Side-chain swaps in an antibody Fv against a cyanobacterial ferredoxin

Target, ferredoxin from Cyanobacteriota: MSGISHHLLLCATASKAKCCDPTVGAASWDRLKQLVKQLGLEDPGRAAGIVLRSKADCLRICERGPVLLIWPDGCWYGEVTPERLEPILRQHVIAGEPIEEWLIQRTPMRCNQATAN

Starting Fv, with heavy chain (HC) and light chain (LC) each numbered sequentially: VH: EVQLQESGPSLVKPSQTLSLTCSVTGDSSSSKEWSWIRKFPGNKLEYMGYIKNSVNIYYHPSLKSRISITRDTSKNQHYLQLSSVTTEDTATYYCANDIQPYWGEGTLVTVSA VL: DIVLTQSPATLSVTPGDSVSLSCRASQSAGEEVHWYQQKSHESPRLLIKYASILSSGIPSRFSGSGSGTDFTLSINSVETEDFGMYFCQQAYYLPLTFGGGTKLEIK

Here is the predicted structure of the unmutated complex.
Amino acid sequence: MSGISHHLLLCATASKAKCCDPTVGAASWDRLKQLVKQLGLEDPGRAAGIVLRSKADCLRICERGPVLLIWPDGCWYGEVTPERLEPILRQHVIAGEPIEEWLIQRTPMRCNQATAN
Amino acid sequence: EVQLQESGPSLVKPSQTLSLTCSVTGDSSSSKEWSWIRKFPGNKLEYMGYIKNSVNIYYHPSLKSRISITRDTSKNQHYLQLSSVTTEDTATYYCANDIQPYWGEGTLVTVSA
Amino acid sequence: DIVLTQSPATLSVTPGDSVSLSCRASQSAGEEVHWYQQKSHESPRLLIKYASILSSGIPSRFSGSGSGTDFTLSINSVETEDFGMYFCQQAYYLPLTFGGGTKLEIK
Repeated sequence: MSGISHHLLLCATASKAKCCDPTVGAASWDRLKQLVKQLGLEDPGRAAGIVLRSKADCLRICERGPVLLIWPDGCWYGEVTPERLEPILRQHVIAGEPIEEWLIQRTPMRCNQATAN
Repeated sequence: EVQLQESGPSLVKPSQTLSLTCSVTGDSSSSKEWSWIRKFPGNKLEYMGYIKNSVNIYYHPSLKSRISITRDTSKNQHYLQLSSVTTEDTATYYCANDIQPYWGEGTLVTVSA
Repeated sequence: DIVLTQSPATLSVTPGDSVSLSCRASQSAGEEVHWYQQKSHESPRLLIKYASILSSGIPSRFSGSGSGTDFTLSINSVETEDFGMYFCQQAYYLPLTFGGGTKLEIK
């Protein structure tokens, strides 16, 4: 199995997502599933690694939803409607350049920040 | 602005080891991938390999037993060693990294008896 | 291995013409194809990354499109400084591979 390039967590579960209208969250999850297939991001042979996706009940951000968290970058996107997903996947996930305008916070993993010389 | 420059011998005899250095000037502290590419006569390009860190190294399968890519962070350099060269290794060798859109200037290496 | 076939091998145009260069992959490369330009007496430079993203400093007359197996580099209104070699490269599967190039030359 190739390595993991990114793990996408979307706060979009209809019955328990408090960050947004459950209908919008469901639409965004469906679009995310479509895009990762369309862009070939789940292929085990992908040289940059596999993109994983998970639907979450709560990411503890209770506003500005749908909320998308991208690991290991620690980048949190707000208002992730279906229309925002393609630019995020193309520019951030594939090209490595976060869309700063849409970020609501950053929480990088502590071990990735503390590198020795 | 980041700039790359290859250096090393222009003539190497068959069976010897080709050793090249890529020197980087300017601020390259954000670079995460250091690579070598060669261009054969006739404009055919081969991506020889890259290094990201000690456990994430890629070598072209045709070169896997003969190639080594390493780097020295303190000198802002990365290196190519290609052992057991033949005349088929005659090419222009370029270095590159992930933040500079231009490759190095390239250095022609001729393998000849 | 993914083989990239670039066509045409040579494209002769007059400045001001609009052109498209083709890169076809032997199997899907997703959207992870890059385009490079090498002008005479210059080092190669990245023009387009990930099929459609313009590299920093590249004029807007350049654009890229495509996914899967068919990729296109377009130049709207070719300028004299655009003549040279163009290569596509896929980064989707190992080994990383280049196309054979298209020479853009003055008619």

All structures and outcomes here are computed predictions, and none is measured by experiment.

1. Is LC G30->I/Y50->E deleterious to binding of the target? Result: Yes, it is predicted to be strongly deleterious, and the starting design remains the parent sequence. In the parent, LC G30 only grazes target L39, while LC Y50 rests against the helical target residues I94 and A95. The mutant cannot be placed reliably on the target, so its contacts are unknown. A carboxylate beside two nonpolar side chains is a plausible cost, but the effects of the two swaps cannot be separated.

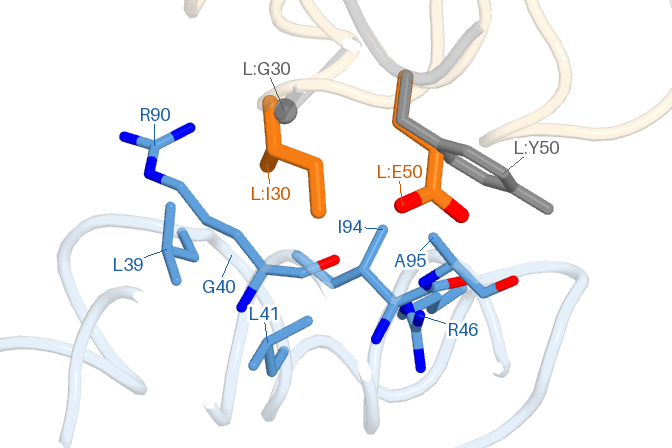
LC G30->I/Y50->E laid onto the parent's pose near target L39, R90, I94 and A95, with old side chains in gray, new ones in orange and target residues in blue. These views use one predicted model apiece and draw its polar contacts as dashes; the text goes by what most predictions agree on, which may be fewer bonds.

2. Would you expect LC Y50->G to destabilise the binder–target complex? Result: No, the complex is likely stabilised, and this mutant becomes the parent sequence. Glycine gives up the ring's packing against target I94 and A95, keeping only a faint contact with I94. Nearby, however, LC I53 gains contacts with target Q91 and A95. Removing the ring may let this part of CDR-L2 settle against the helix, so that a neighbour more than repays the loss.

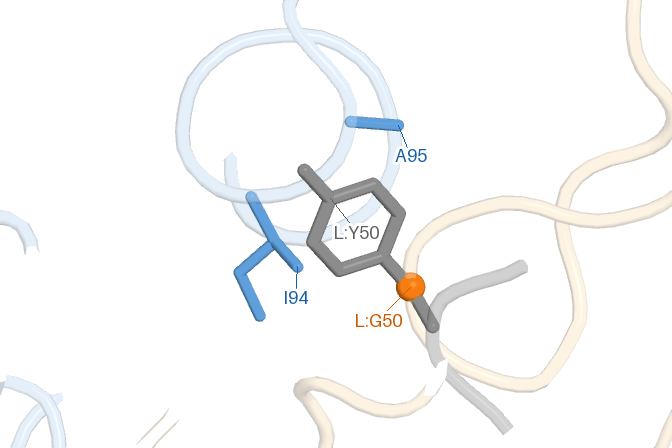
LC Y50->G beside target I94 and A95.

3. Can I order LC K49->L/A91->D without worrying about losing binding? Result: No, predicted binding drops sharply, and the parent sequence is kept. In the parent, the framework residue LC K49 lies against target A95, and LC A91 in CDR-L3 just reaches target A47. No dependable bound structure emerges for the mutant. It removes a positive charge that pairs with target E97 in the starting design, and it adds an acid that may be partly buried. Either swap could be responsible.

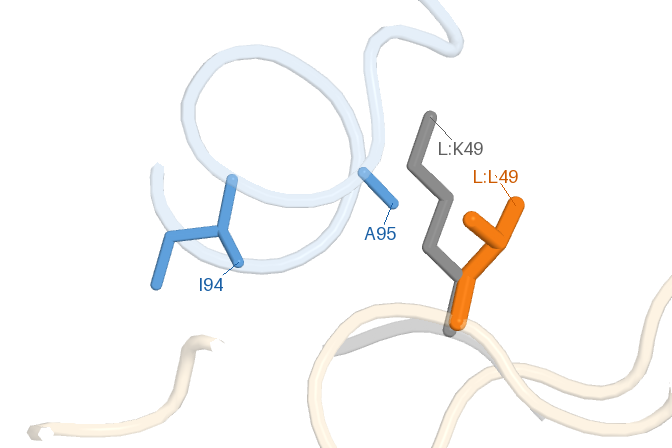
LC K49->L beside target I94 and A95.

4. Is LC Y92->R deleterious to binding of the target? Result: No, it is predicted to be neutral, and the parent sequence keeps its tyrosine. LC Y92 in CDR-L3 packs against target G40 and R46, hydrogen-bonds to the G40 backbone, and makes a main-chain hydrogen bond with the backbone of target A47. Arginine retains the G40 and A47 interactions and adds a hydrogen bond to the target L39 backbone. The pose also shifts, and LC E31 gains packing against target R90. These gains may be offset at target R46, which now has a like charge nearby in place of a ring.

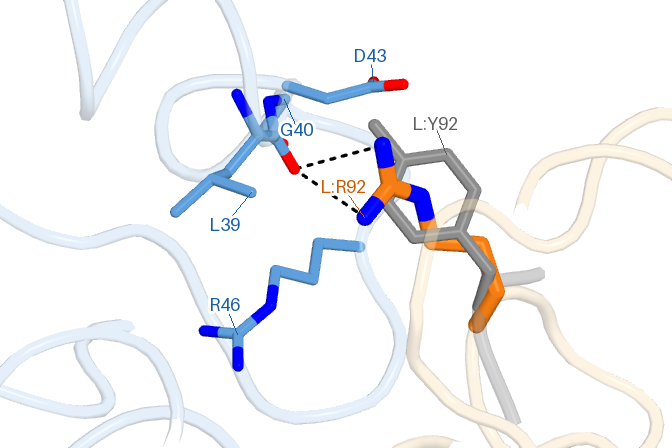
LC Y92->R among target L39, G40, D43 and R46.

5. Would you expect LC K49->Y to destabilise the complex? Result: Yes, the complex is likely much less stable, and the swap is discarded. Like the lysine, the tyrosine touches target A95, and it adds packing and a hydrogen bond with target E97. Meanwhile LC I53 loses its contact with target A95. The ring may crowd that neighbour, and a neutral hydroxyl may be a poor substitute for a positive charge near a glutamate. New contacts at one position need not improve the interface as a whole.

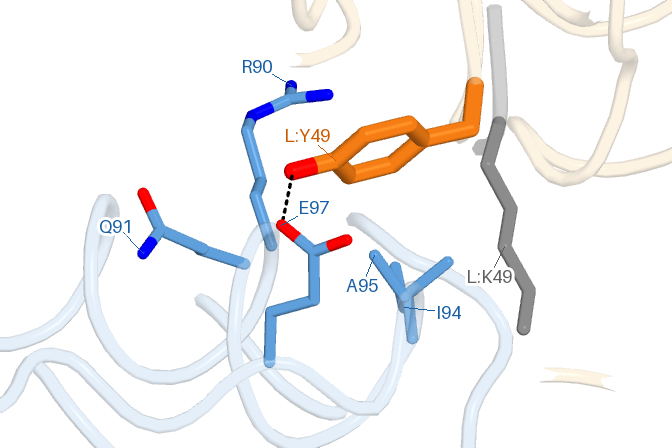
LC K49->Y with target R90, Q91, I94, A95 and E97.

6. Can I order LC K49->Q/L96->W without worrying about losing binding? Result: No, binding is expected to fall steeply, so the parent sequence stands. There, LC K49 contacts target A95 and LC L96 only brushes target A47; the mutant has no trustworthy placement. Glutamine is long and polar but uncharged, while tryptophan may be too large for its spot in CDR-L3. Neither swap is isolated, although every mutant so far that lacks LC K49 fares badly.

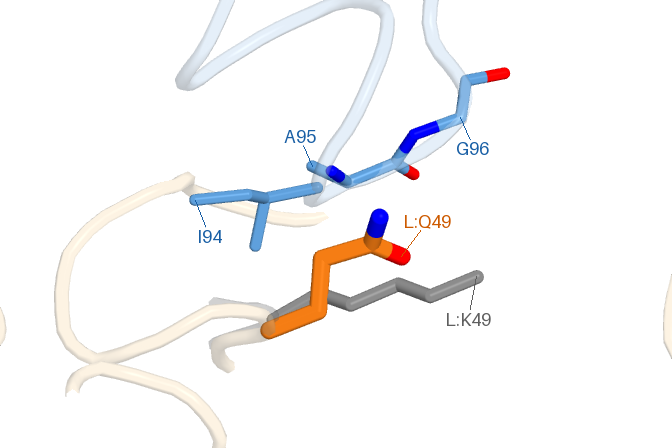
LC K49->Q laid onto the parent's pose near target I94, A95 and G96.

7. Is LC I53->T deleterious to binding of the target? Result: No, the computed effect is neutral, and the swap is not carried forward. LC I53 lies across target R90, Q91 and A95, whereas the smaller threonine reaches only A95. The lost contacts do not explain the unchanged outcome, unless isoleucine draws little benefit from the two polar residues.

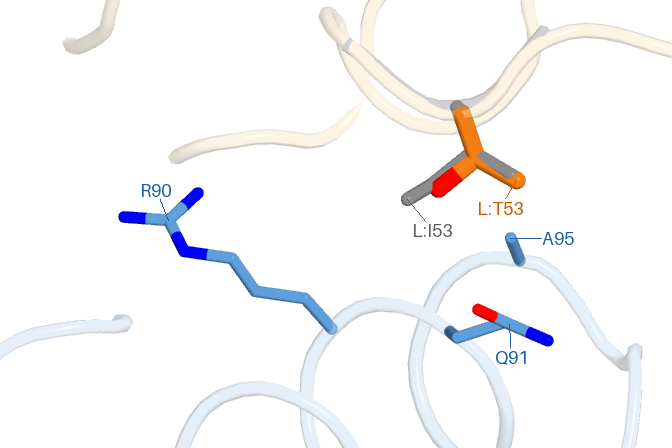
LC I53->T beside target R90, Q91 and A95.

8. Would you expect LC E32->G to destabilise the complex? Result: Yes, a large destabilisation is predicted, and the parent sequence is unchanged. LC E32 in CDR-L1 forms a salt bridge with R46, in a loop of the target. With glycine there, the Fv finds no convincing bound position. This single swap suggests that the charge pair anchors the interface, though added backbone flexibility could contribute to the loss.

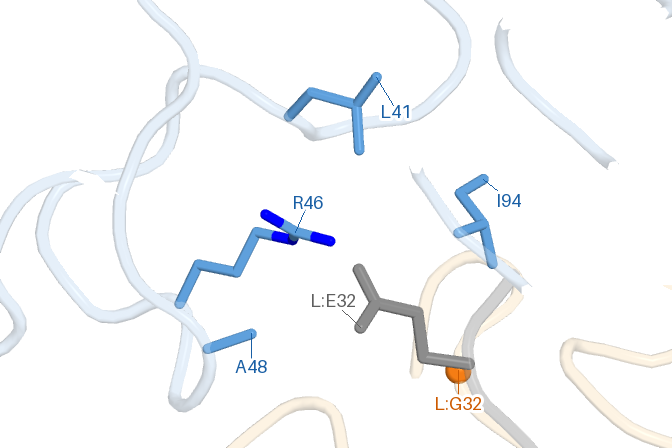
LC E32->G laid onto the parent's pose near target L41, R46, A48 and I94.

9. Can I order LC A91->S without worrying about losing binding? Result: Yes, predicted binding holds steady, and the parent sequence retains alanine. Both residues make only glancing contact with target A47. The position appears to tolerate a small, uncharged polar side chain, but the added hydroxyl finds no partner on the target.

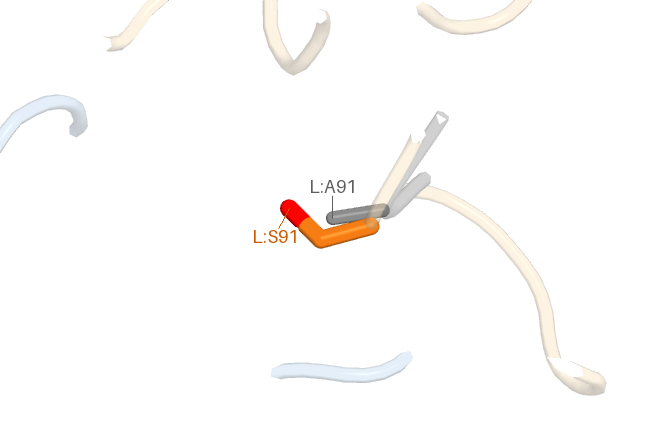
LC A91->S, with no target residue close enough to be drawn.

10. Is LC I53->F/L94->F deleterious to binding of the target? Result: No; it is predicted to be advantageous, and both swaps enter the parent sequence. At LC 53, phenylalanine keeps the contacts with target Q91 and A95 and trades target R90 for E97. At LC 94 in CDR-L3, phenylalanine sits against target A47, as leucine does. Broad, flat rings may cover these surfaces more fully than branched side chains, but the gain cannot be assigned to either swap alone.

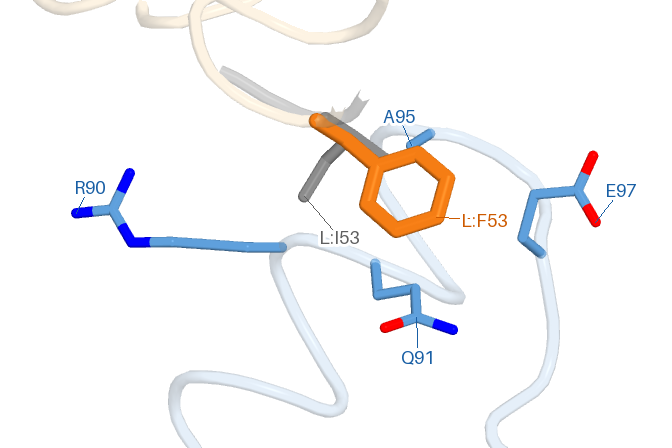
LC I53->F with target R90, Q91, A95 and E97.

11. Would you expect LC F53->Y to destabilise the complex? Result: No, complex stability likely stays the same, and phenylalanine remains in the parent sequence. Both rings lie against target Q91, A95 and E97. The hydroxyl makes no new hydrogen bond to the target, which suggests that the shared ring supplies the useful contact.

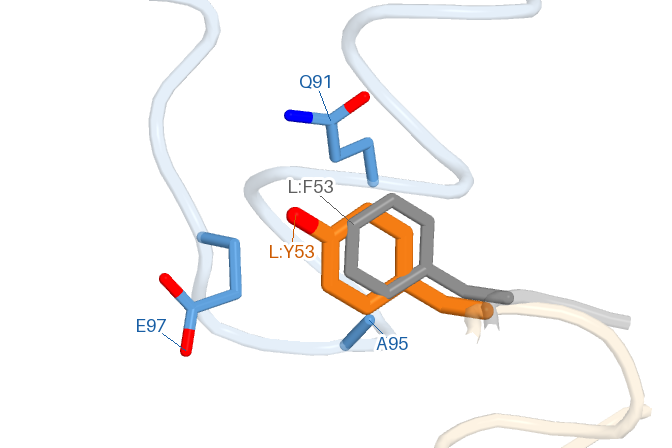
LC F53->Y beside target Q91, A95 and E97.

12. Can I order LC E32->D without worrying about losing binding? Result: No, binding is expected to drop, and glutamate stays. In the current parent sequence, LC E32 both pairs with the charge of target R46 and packs against that residue. Aspartate preserves the salt bridge but loses the packing, presumably because it is one methylene shorter. Reach therefore seems to matter along with charge, although the penalty is milder than with glycine.

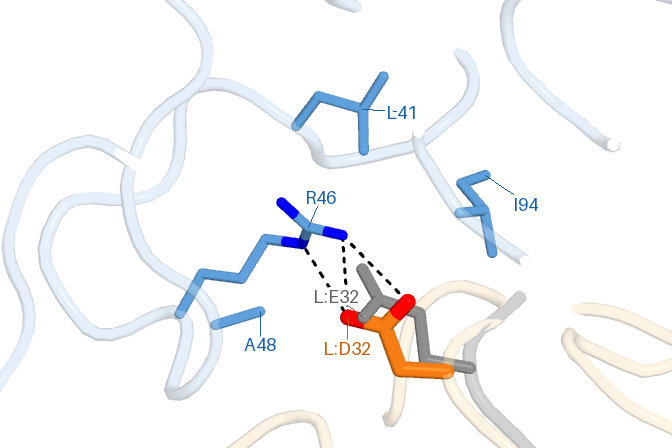
LC E32->D among target L41, R46, A48 and I94.

13. Is LC E32->K deleterious to binding of the target? Result: Yes, it is predicted to be severely deleterious, and the parent sequence is retained. The swap removes the glutamate that packs and pairs with target R46, and the modelled complex is too uncertain to show new contacts. Lysine would probably turn attraction into repulsion. Taken with the glycine and aspartate mutants, this points to a need for an acid of sufficient length.

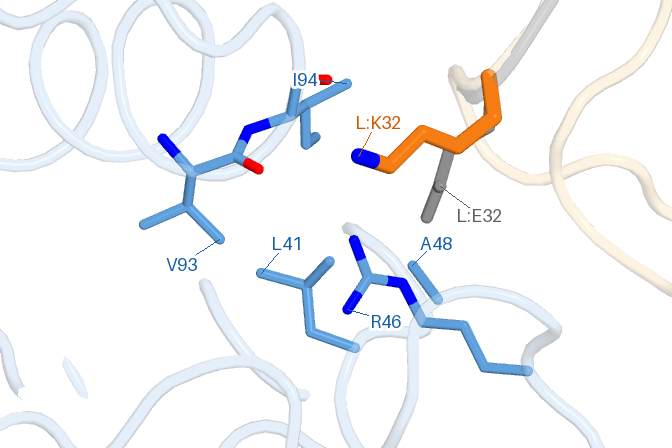
LC E32->K laid onto the parent's pose near target L41, R46, A48, V93 and I94.

14. Would you expect LC G30->Y to destabilise the complex? Result: No, the complex is likely stabilised, and the mutant becomes the parent sequence. Glycine scarcely meets target L39, whereas tyrosine spreads over target Q38, L39 and G40, where a helix gives way to a loop. The adjacent LC E31 also gains packing against target R90 and I94. The ring appears to fill unused space and help seat CDR-L1. Mutant 1, where isoleucine comes together with a second swap, is thus a poor guide to whether LC 30 can accept bulk.

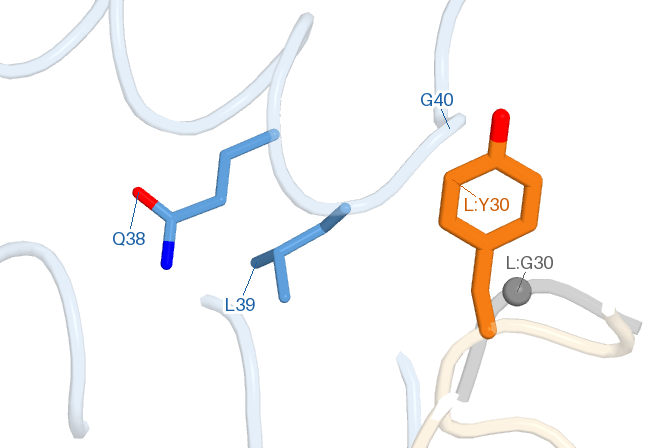
LC G30->Y beside target Q38, L39 and G40.

15. Can I order HC V55->T/LC G50->Y without worrying about losing binding? Result: Yes, binding is predicted to stay about level, and neither swap is adopted. HC 55 in CDR-H2 has no consistent contact with the target as either valine or threonine. The restored LC Y50 again rests against target I94 and A95, while LC E31 loses its packing with target L39, so gain and loss may cancel. Glycine's advantage in mutant 2 is not evident here, perhaps because the surrounding residues differ, though the HC swap is not separated out.

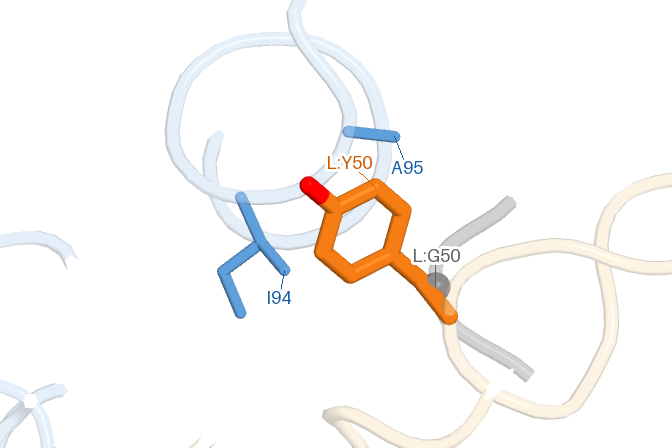
LC G50->Y beside target I94 and A95.

The best design overall is mutant 14, which carries LC G30->Y/Y50->G/I53->F/L94->F. It is predicted to bind far better than the starting Fv, and its interface is modelled with confidence.

Its sequence is: VH: EVQLQESGPSLVKPSQTLSLTCSVTGDSSSSKEWSWIRKFPGNKLEYMGYIKNSVNIYYHPSLKSRISITRDTSKNQHYLQLSSVTTEDTATYYCANDIQPYWGEGTLVTVSA VL: DIVLTQSPATLSVTPGDSVSLSCRASQSAYEEVHWYQQKSHESPRLLIKGASFLSSGIPSRFSGSGSGTDFTLSINSVETEDFGMYFCQQAYYFPLTFGGGTKLEIK

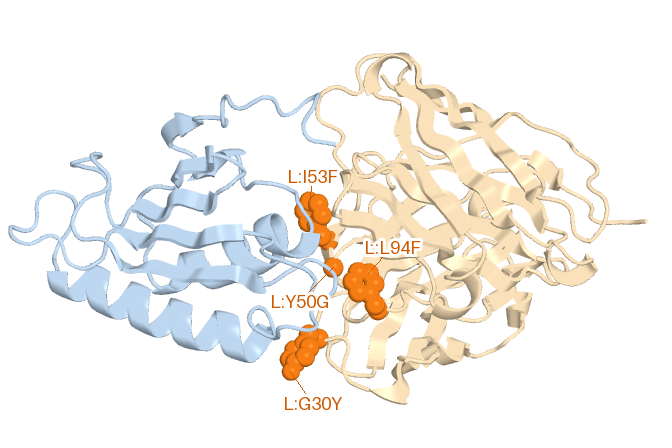
The whole final complex, with the target in pale blue, the binder in pale orange and the side chains that differ from the start as orange spheres.

Against this target, the predictions favor an interface carried by the light chain, with charges that complement the ferredoxin's. The clearest preference is glutamate at LC 32, opposite target R46. Lysine is favored at LC 49, where it lies against target A95 and pairs with E97 in the final design. LC E31 forms a salt bridge with target R90, although no mutant tests that position.

Around these charges, the predictions favor aromatic side chains: tyrosine at LC 30 over target Q38 to G40, phenylalanine or tyrosine at LC 53 over target Q91, A95 and E97, and phenylalanine at LC 94 on target A47. The benefit at LC 53 and 94 is seen only jointly. LC Y92 holds the backbone of the target loop, a role that arginine can also fill, and the untested LC Y93 hydrogen-bonds to target D43. Glycine suffices at LC 50, and alanine or serine at LC 91.

The predictions argue against shortening, removing or reversing the acid at LC 32, and against replacing the lysine at LC 49. Acids at LC 50 or 91, isoleucine at LC 30 and tryptophan at LC 96 also call for caution, though each appears only in a double mutant whose large predicted loss may come from the other swap.